A tryptophan on a surface loop stood out at this binding site, where it lay with a second tryptophan, a phenylalanine and a few strands edged by charged side chains. The target was a bacterial YdhG-like domain-containing protein, and the starting design was a helical minibinder of 86 residues. Nothing here was measured: every structure and every effect on binding was computed.

Target sequence: MVVINTFSDFLAKIDNVNHRERTEAILDWILKTFPNLKPEIKWNQPMFTDHGTYIIGFSTAKKHLAVAPEEVTIAKFSDQIKNSGYSHTKGLFRIGWEQEVDYKLLEEIIKFNIEDKLDTTTFWR

Starting binder: QNAEEYDDDELDLMAFIIFGAIKKGNVKSAEEYLMEIVKGAKNKKDALELIKIVAKKILKKREELDDKQMENLYKVFEKVLEKVLQ

A script chose the replacements, all of them in the binder. Each mutant was compared with the parent sequence, the best design up to that point, and its replacements were carried forward only if it did better.

The first mutant was p.Asp9Glu+p.Glu36Ser. In helix 1, the backbone of Asp9 had hydrogen-bonded to target Gln45 and Ser59, while Glu36 in helix 2 had rested on target Thr89 and bonded to the Lys90 backbone. The mutant's predicted affinity decreased. Glu9 kept only the Ser59 bond, and Ser36, probably too short to reach, made no lasting contact. Either loss could have mattered.

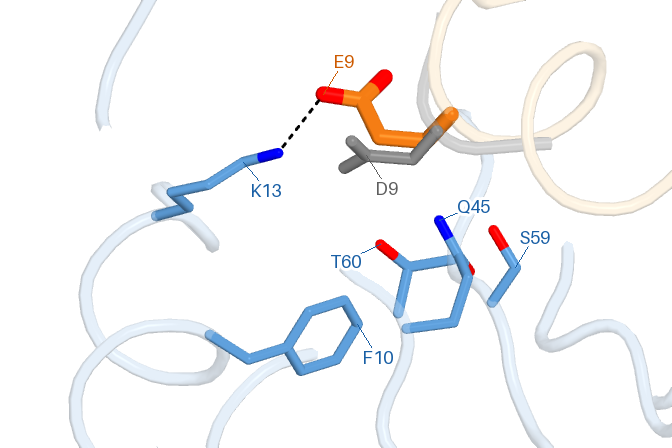
The site of p.Asp9Glu near target Gln45, Ser59 and Thr60, with the old side chain gray, the new one orange and target residues blue. The close-ups each come from a single predicted structure, whose polar contacts are dashed; the text goes by what most predictions agree on, which may be fewer bonds.

In p.Glu32Trp+p.Lys61Leu, the outgoing Glu32 had formed a salt bridge with target Lys90, despite the like charge of target Glu71 nearby. Binder Lys61, in helix 3, had leaned on target Trp43. In the model, this pair made for a much worse binder. Both new side chains still met those partners, but the salt bridge was gone, and binder Phe19 and Lys23 left target Trp124. The lost charge pairing may have been part of the cost.

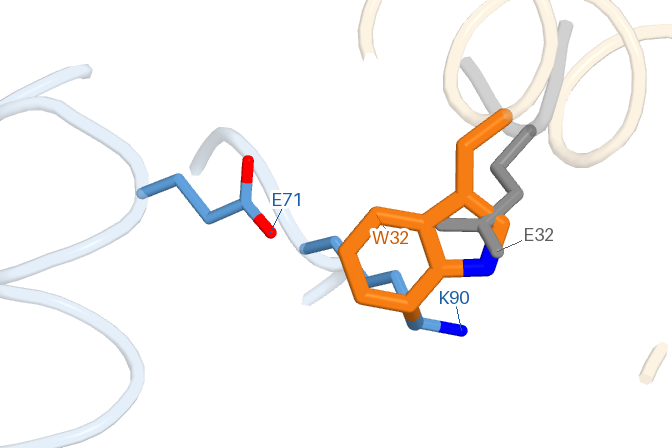
The p.Glu32Trp replacement beside target Glu71 and Lys90.

Next came p.Phe16Asp+p.Lys57Phe. Phe16 of helix 1 had nestled among target Trp43, Met47, Tyr54, Phe123 and Trp124, whereas Lys57 of helix 3 had only grazed Trp43. The prediction: a far worse binder. No reliable placement on the target emerged. A carboxylate is costly to bury in an oily, aromatic pocket, which made Asp16 the likelier culprit.

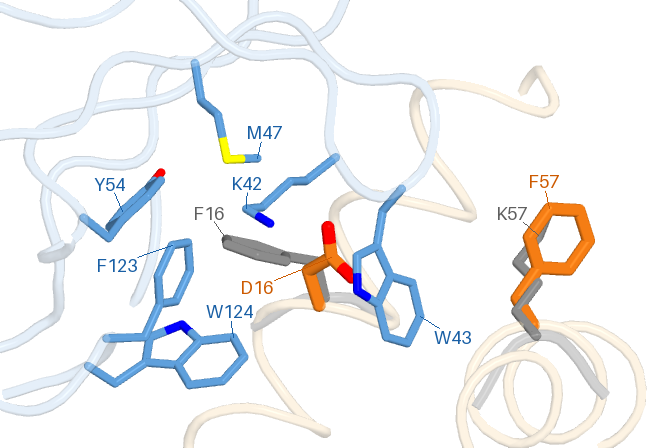
The p.Phe16Asp+p.Lys57Phe mutant laid onto the parent's pose, with target Trp43, Met47, Tyr54, Phe123 and Trp124.

The mutant p.Asp7Ile+p.Gly20Phe changed a loop aspartate that had touched target Ala61 and hydrogen-bonded to the Lys62 backbone, along with a helix 1 glycine that had brushed target Trp124. Set against the parent sequence, its predicted binding was judged worse. Phe20 reached target Phe123 and Trp124, but Ile7, with no polar side chain, let go of the target, and binder Glu10 and Ile17 lost contacts too. The added aromatic packing apparently did not cover those losses.

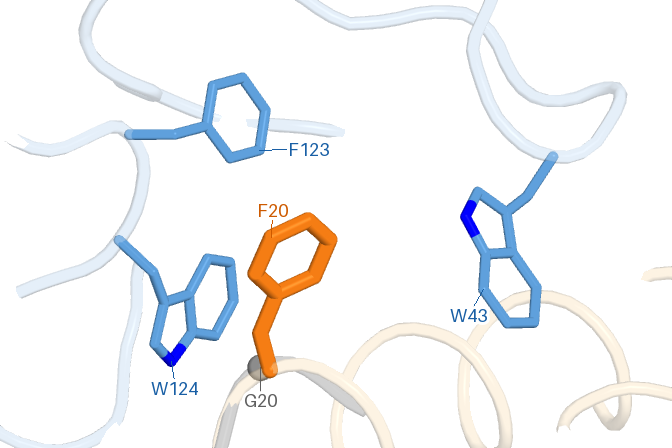
The p.Gly20Phe replacement with target Trp43, Phe123 and Trp124.

With p.Glu4Met+p.Glu32Lys, the binder exchanged a loop residue that had no stable contact and the salt-bridge partner of target Lys90. It was predicted to underperform the parent sequence. Met4 found nothing to hold, and Lys32 put a positive charge beside Lys90. Turning attraction into repulsion was a plausible cause, although backbone bonds from binder Asp9 and Glu10 to target Ser59 also disappeared.

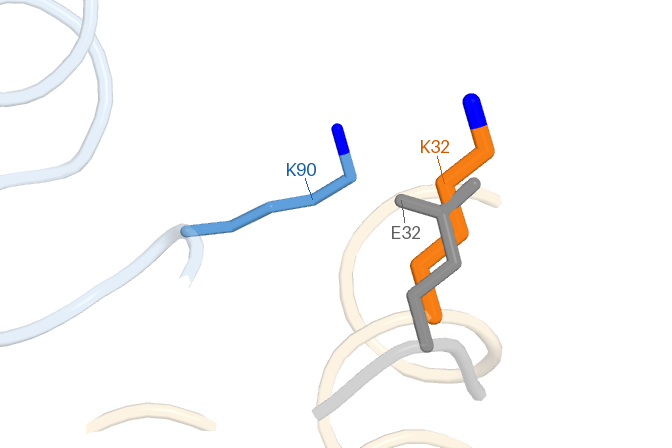
The p.Glu32Lys replacement next to target Lys90.

The pair p.Asp7Glu+p.Lys57Phe revisited Asp7, with its hold on target Ala61 and Lys62, and Lys57, at the fringe of target Trp43. Introducing it lowered the computed affinity. Phe57 stayed at the fringe, while Glu7 lost its hold despite keeping the charge, so aspartate's short reach may have suited that loop. Because Phe57 allowed a bound pose here, the earlier collapse pointed more firmly to Asp16.

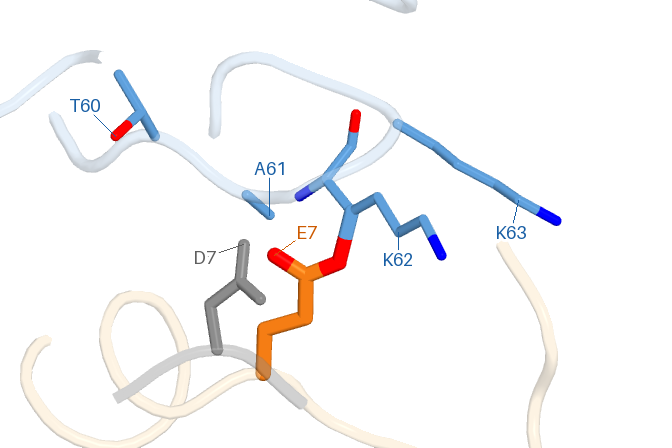
The p.Asp7Glu replacement by target Thr60, Ala61, Lys62 and Lys63.

In p.Phe16Tyr+p.Lys24Arg, the pocket phenylalanine changed together with Lys24 of helix 1, which had lain against target Trp124 and Arg125 and bonded to the latter's backbone. Modelled affinity fell sharply. Arg24 preserved the lysine's contacts, but Tyr16 traded target Tyr54 for Lys42, and binder Leu13 and Ile17 slipped off target Ala66 and Leu92. The extra hydroxyl may have fitted poorly and nudged the helix.

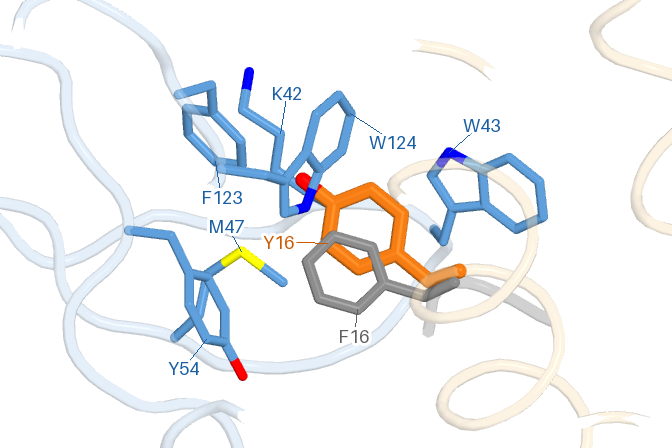
The p.Phe16Tyr replacement among target Lys42, Trp43, Met47, Tyr54, Phe123 and Trp124.

Two more helix 1 residues changed in p.Leu13Tyr+p.Ala15Phe. Leu13 had sat on target Ser59, Ala66 and Ala68, and Ala15 against target Trp43. The result was expected to be a much worse binder. The model could not settle on a bound arrangement, perhaps because one or both rings were too large for such close quarters.

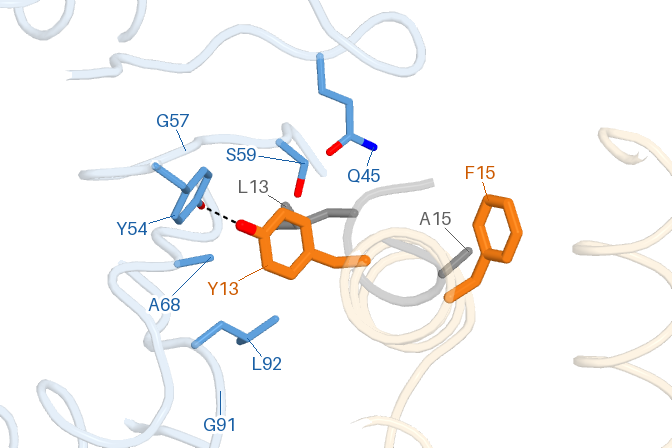
The p.Leu13Tyr+p.Ala15Phe replacements, with target Gln45, Tyr54, Ser59, Ala68 and Leu92.

Then came p.Gly20Thr+p.Lys24Asn, where the glycine had skimmed target Trp124 and the lysine had engaged both Trp124 and Arg125. The computed verdict: a far worse binder. Thr20 pressed against Trp124, but Asn24 hardly reached it and lost Arg125. Position 24 seemed to need length, though threonine, a poor helix former, could have shared the blame.

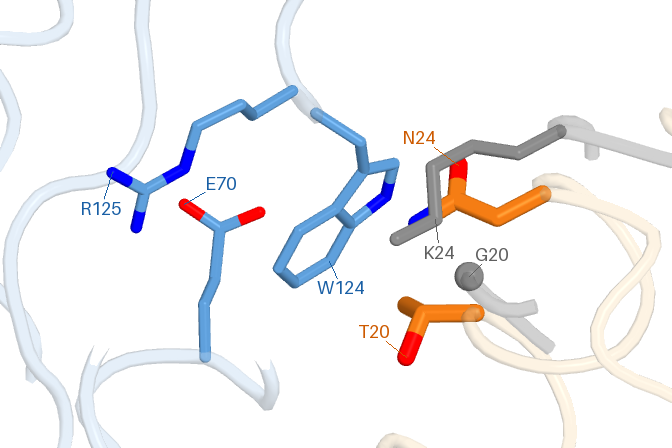
The p.Gly20Thr+p.Lys24Asn replacements near target Glu70, Trp124 and Arg125.

The mutant p.Glu4Asp+p.Tyr33Asp altered the unengaged Glu4 and, in helix 2, Tyr33, which had hydrogen-bonded to target Glu71 and covered Lys90 and Gly91. Its predicted binding was judged about equal to that of the parent sequence, which stayed. Asp4 just grazed target Lys63. Asp33 formed a salt bridge with Lys90, and binder Ser29 gained hydrogen bonds to the same lysine, possibly offsetting the missing ring.

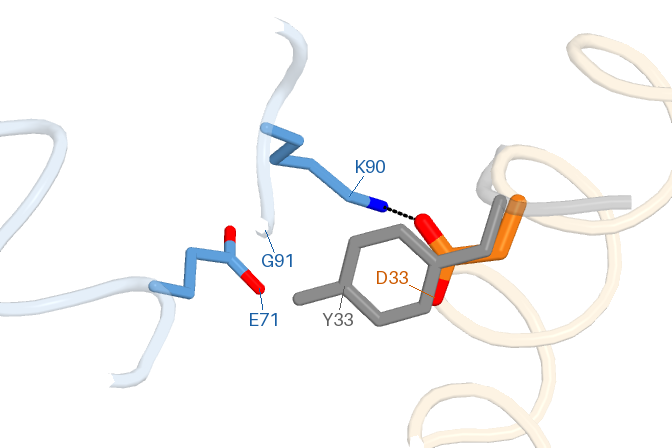
The p.Tyr33Asp replacement with target Glu71, Lys90 and Gly91.

In p.Phe16Tyr+p.Phe19Tyr, hydroxyls were added to the pocket residue and to Phe19, which had spanned target Trp43 and Trp124 from helix 1. This binder fell short of the parent sequence in the prediction. Tyr19 kept only Trp43, and Tyr16 again swapped target Tyr54 for Lys42. Two setbacks with the same shift suggested that the pocket preferred an unadorned ring.

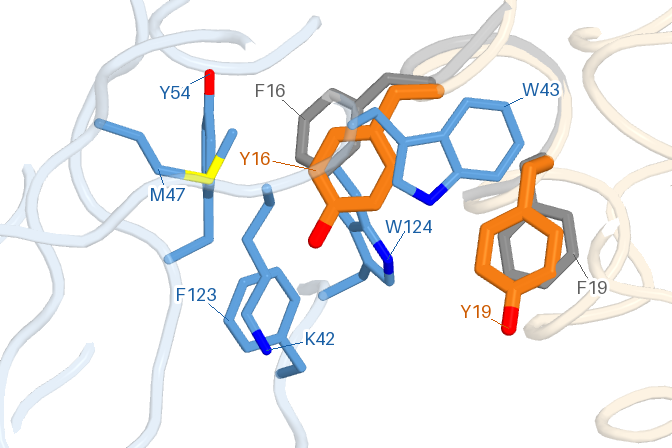
The p.Phe16Tyr+p.Phe19Tyr replacements around target Trp43, Tyr54, Phe123 and Trp124.

The mutant p.Glu10Arg+p.Ala15Ser changed Ala15, beside target Trp43, and Glu10 of helix 1. That glutamate had touched target Ala61, bonded to Ser59 and His64, and formed a salt bridge with Arg94. These replacements reduced the expected affinity. Ser15 still met Trp43, but Arg10 kept only Ala61 and faced the like charge of Arg94, while binder Asp7 came loose. Repulsion probably contributed, even though binder Glu36 picked up a salt bridge to Arg94.

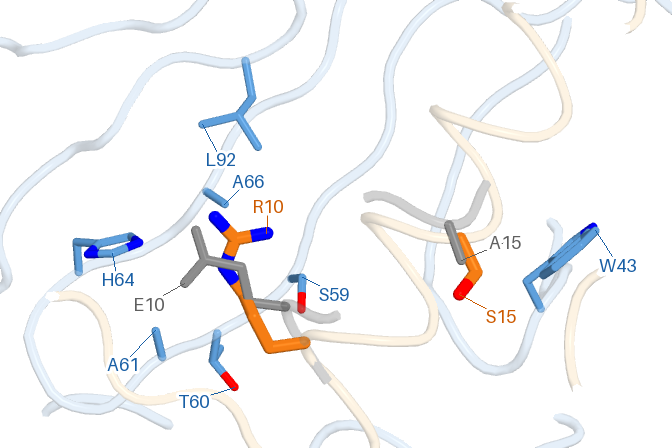
The p.Glu10Arg+p.Ala15Ser replacements with target Trp43, Ser59, Ala61 and His64.

In p.Glu10Asn+p.Phe19Arg, the partner of target His64 and Arg94 changed alongside the ring between the target's two tryptophans. Predicted affinity went down. Asn10 hydrogen-bonded to target Ser59 and His64 but could not supply a salt bridge, and Arg19 touched Trp43 without Trp124. As with Arg10, binder Asp7 lost its grip, hinting that Glu10 helped to position the neighboring loop.

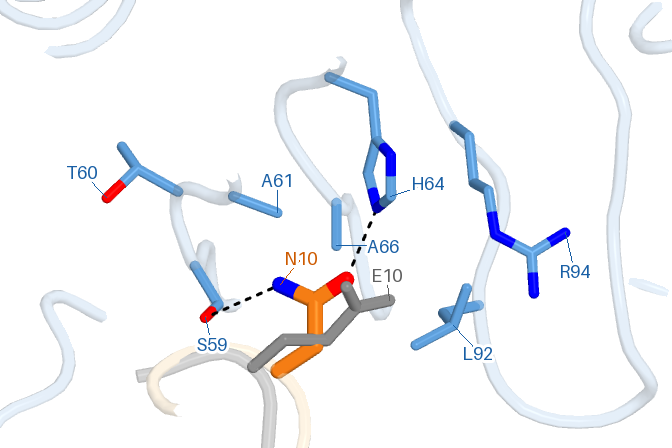
The p.Glu10Asn replacement near target Ser59, His64 and Arg94.

The pair p.Phe16Ile+p.Glu32Asp replaced the ring in the aromatic pocket and the glutamate paired with target Lys90. By computation, it made for a far worse binder. Asp32 retained the salt bridge. Ile16 touched target Trp43, Gln45 and Trp124 but missed Met47, Tyr54 and Phe123, suggesting that a hydrophobic side chain also needed the shape to fill the pocket.

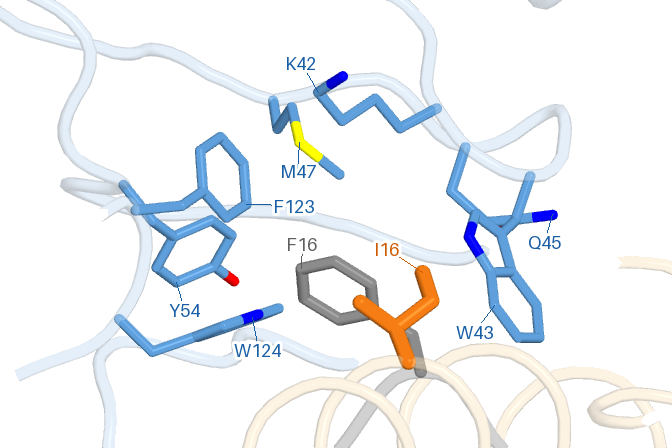
The p.Phe16Ile replacement with target Trp43, Gln45, Met47, Tyr54, Phe123 and Trp124.

Next was p.Asp12Glu+p.Phe16Trp, which enlarged both Asp12, a helix 1 residue resting on target Gln45, and the pocket phenylalanine. The modelled outcome: a worse binder. Trp16 kept all of the phenylalanine's partners, but Glu12 moved to target Trp43, and binder Ala15 lost touch with that tryptophan. Crowding was possible, though the contacts gave no clear explanation.

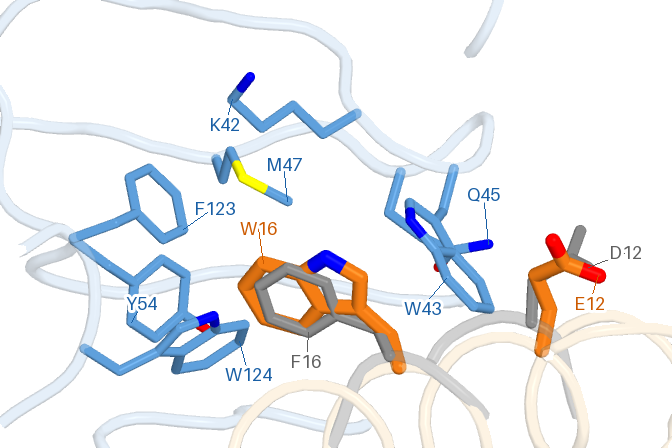
The p.Asp12Glu+p.Phe16Trp replacements among target Trp43, Gln45, Met47, Tyr54 and Phe123.

In p.Tyr33His+p.Lys61His, histidines replaced the tyrosine at target Glu71, Lys90 and Gly91 and the lysine on target Trp43. Compared with the parent sequence, predicted binding was judged better, and this mutant became the new parent. His33 kept the Glu71 hydrogen bond and the Lys90 contact, His61 lay against Trp43, and binder Glu36 added packing on Lys90. Compact polar rings may have suited both places, but neither replacement was tested alone.

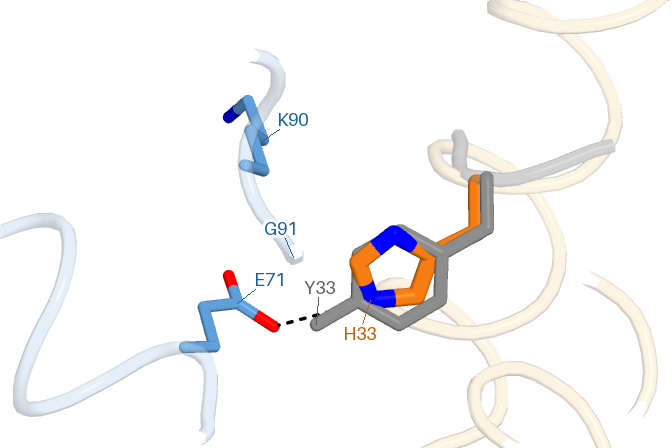
The p.Tyr33His replacement beside target Glu71, Lys90 and Gly91.

On that background, p.Asp12Asn+p.Lys24Arg changed the aspartate on target Gln45 and the lysine on target Trp124 and Arg125. The binder was computed to outperform the parent sequence, and both replacements were carried forward. Asn12 hydrogen-bonded to the backbone of target Trp43, plausibly using an amide donor that aspartate lacks. Arg24 gave up the Arg125 backbone bond but extended its packing to target Thr122. The credit could not be divided, although Arg24 now looked less likely to have caused the earlier drop with Tyr16.

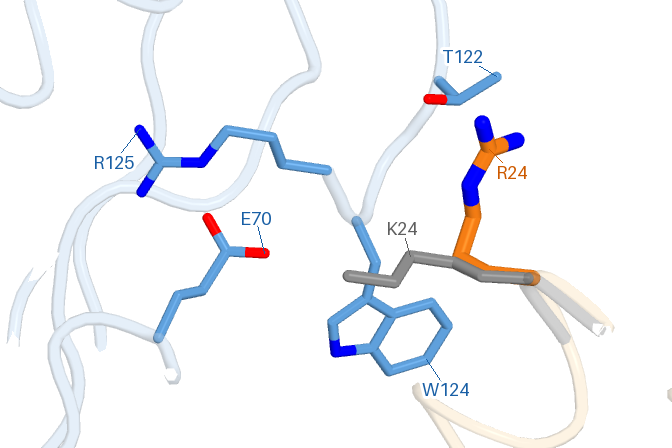
The p.Lys24Arg replacement with target Glu70, Thr122, Trp124 and Arg125.

The mutant p.Asp9Asn+p.Gly40Glu altered Asp9, whose backbone by then bonded only to target Gln45, and Gly40, a helix 2 residue without steady target contact. Introducing the pair left the predicted affinity about where it was, so neither replacement was kept. Asn9 bonded to target Ser59 and the Thr60 backbone instead, seemingly an even trade, and Glu40 stayed clear of the target.

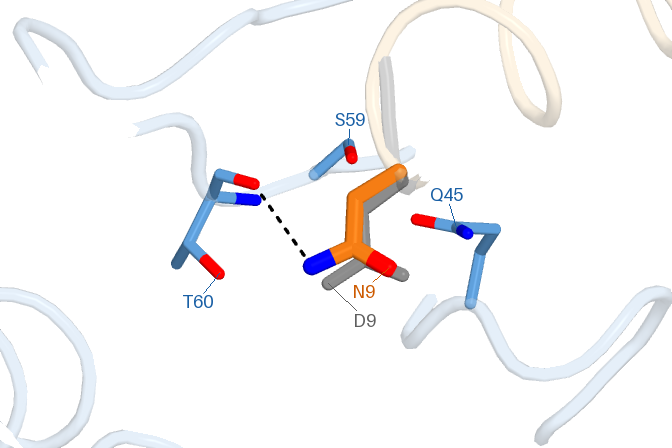
The p.Asp9Asn replacement near target Gln45, Ser59 and Thr60.

The best design overall was p.Asp12Asn+p.Lys24Arg+p.Tyr33His+p.Lys61His. It was predicted to bind far better than the starting design, with a confidently modelled interface in which His61 also hydrogen-bonded to target Trp43.

Final binder: QNAEEYDDDELNLMAFIIFGAIKRGNVKSAEEHLMEIVKGAKNKKDALELIKIVAKKILKHREELDDKQMENLYKVFEKVLEKVLQ

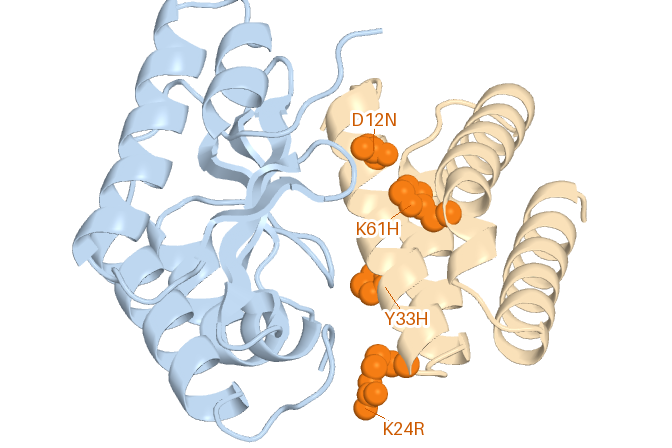
The whole final complex, with the target pale blue, the binder pale orange and side chains that differ from the start as orange spheres.

Because replacements came in pairs, the lessons for single positions remained inferences. Above all, the predictions favored phenylalanine at binder position 16, in the target pocket of Trp43, Met47, Tyr54, Phe123 and Trp124; every mutant with another residue there fared worse. Around it they favored Phe19 across the two tryptophans, a long basic side chain at position 24, and aliphatic Leu13 and Ile17 against the patch around target Ala66, Ala68 and Leu92.

At the edges, the predictions favored acids at binder positions 10 and 32, facing target Arg94 and Lys90, a short aspartate at position 7, and a glutamate at position 36 able to reach the Lys90 backbone. The improvements came with histidines at binder positions 33 and 61, then with Asn12 and Arg24 together. The changes to avoid were a charge or hydroxyl in the aromatic pocket, bulky rings at positions 13 and 15 together, a short side chain at position 24, and positive charges facing the target's Lys90 or Arg94.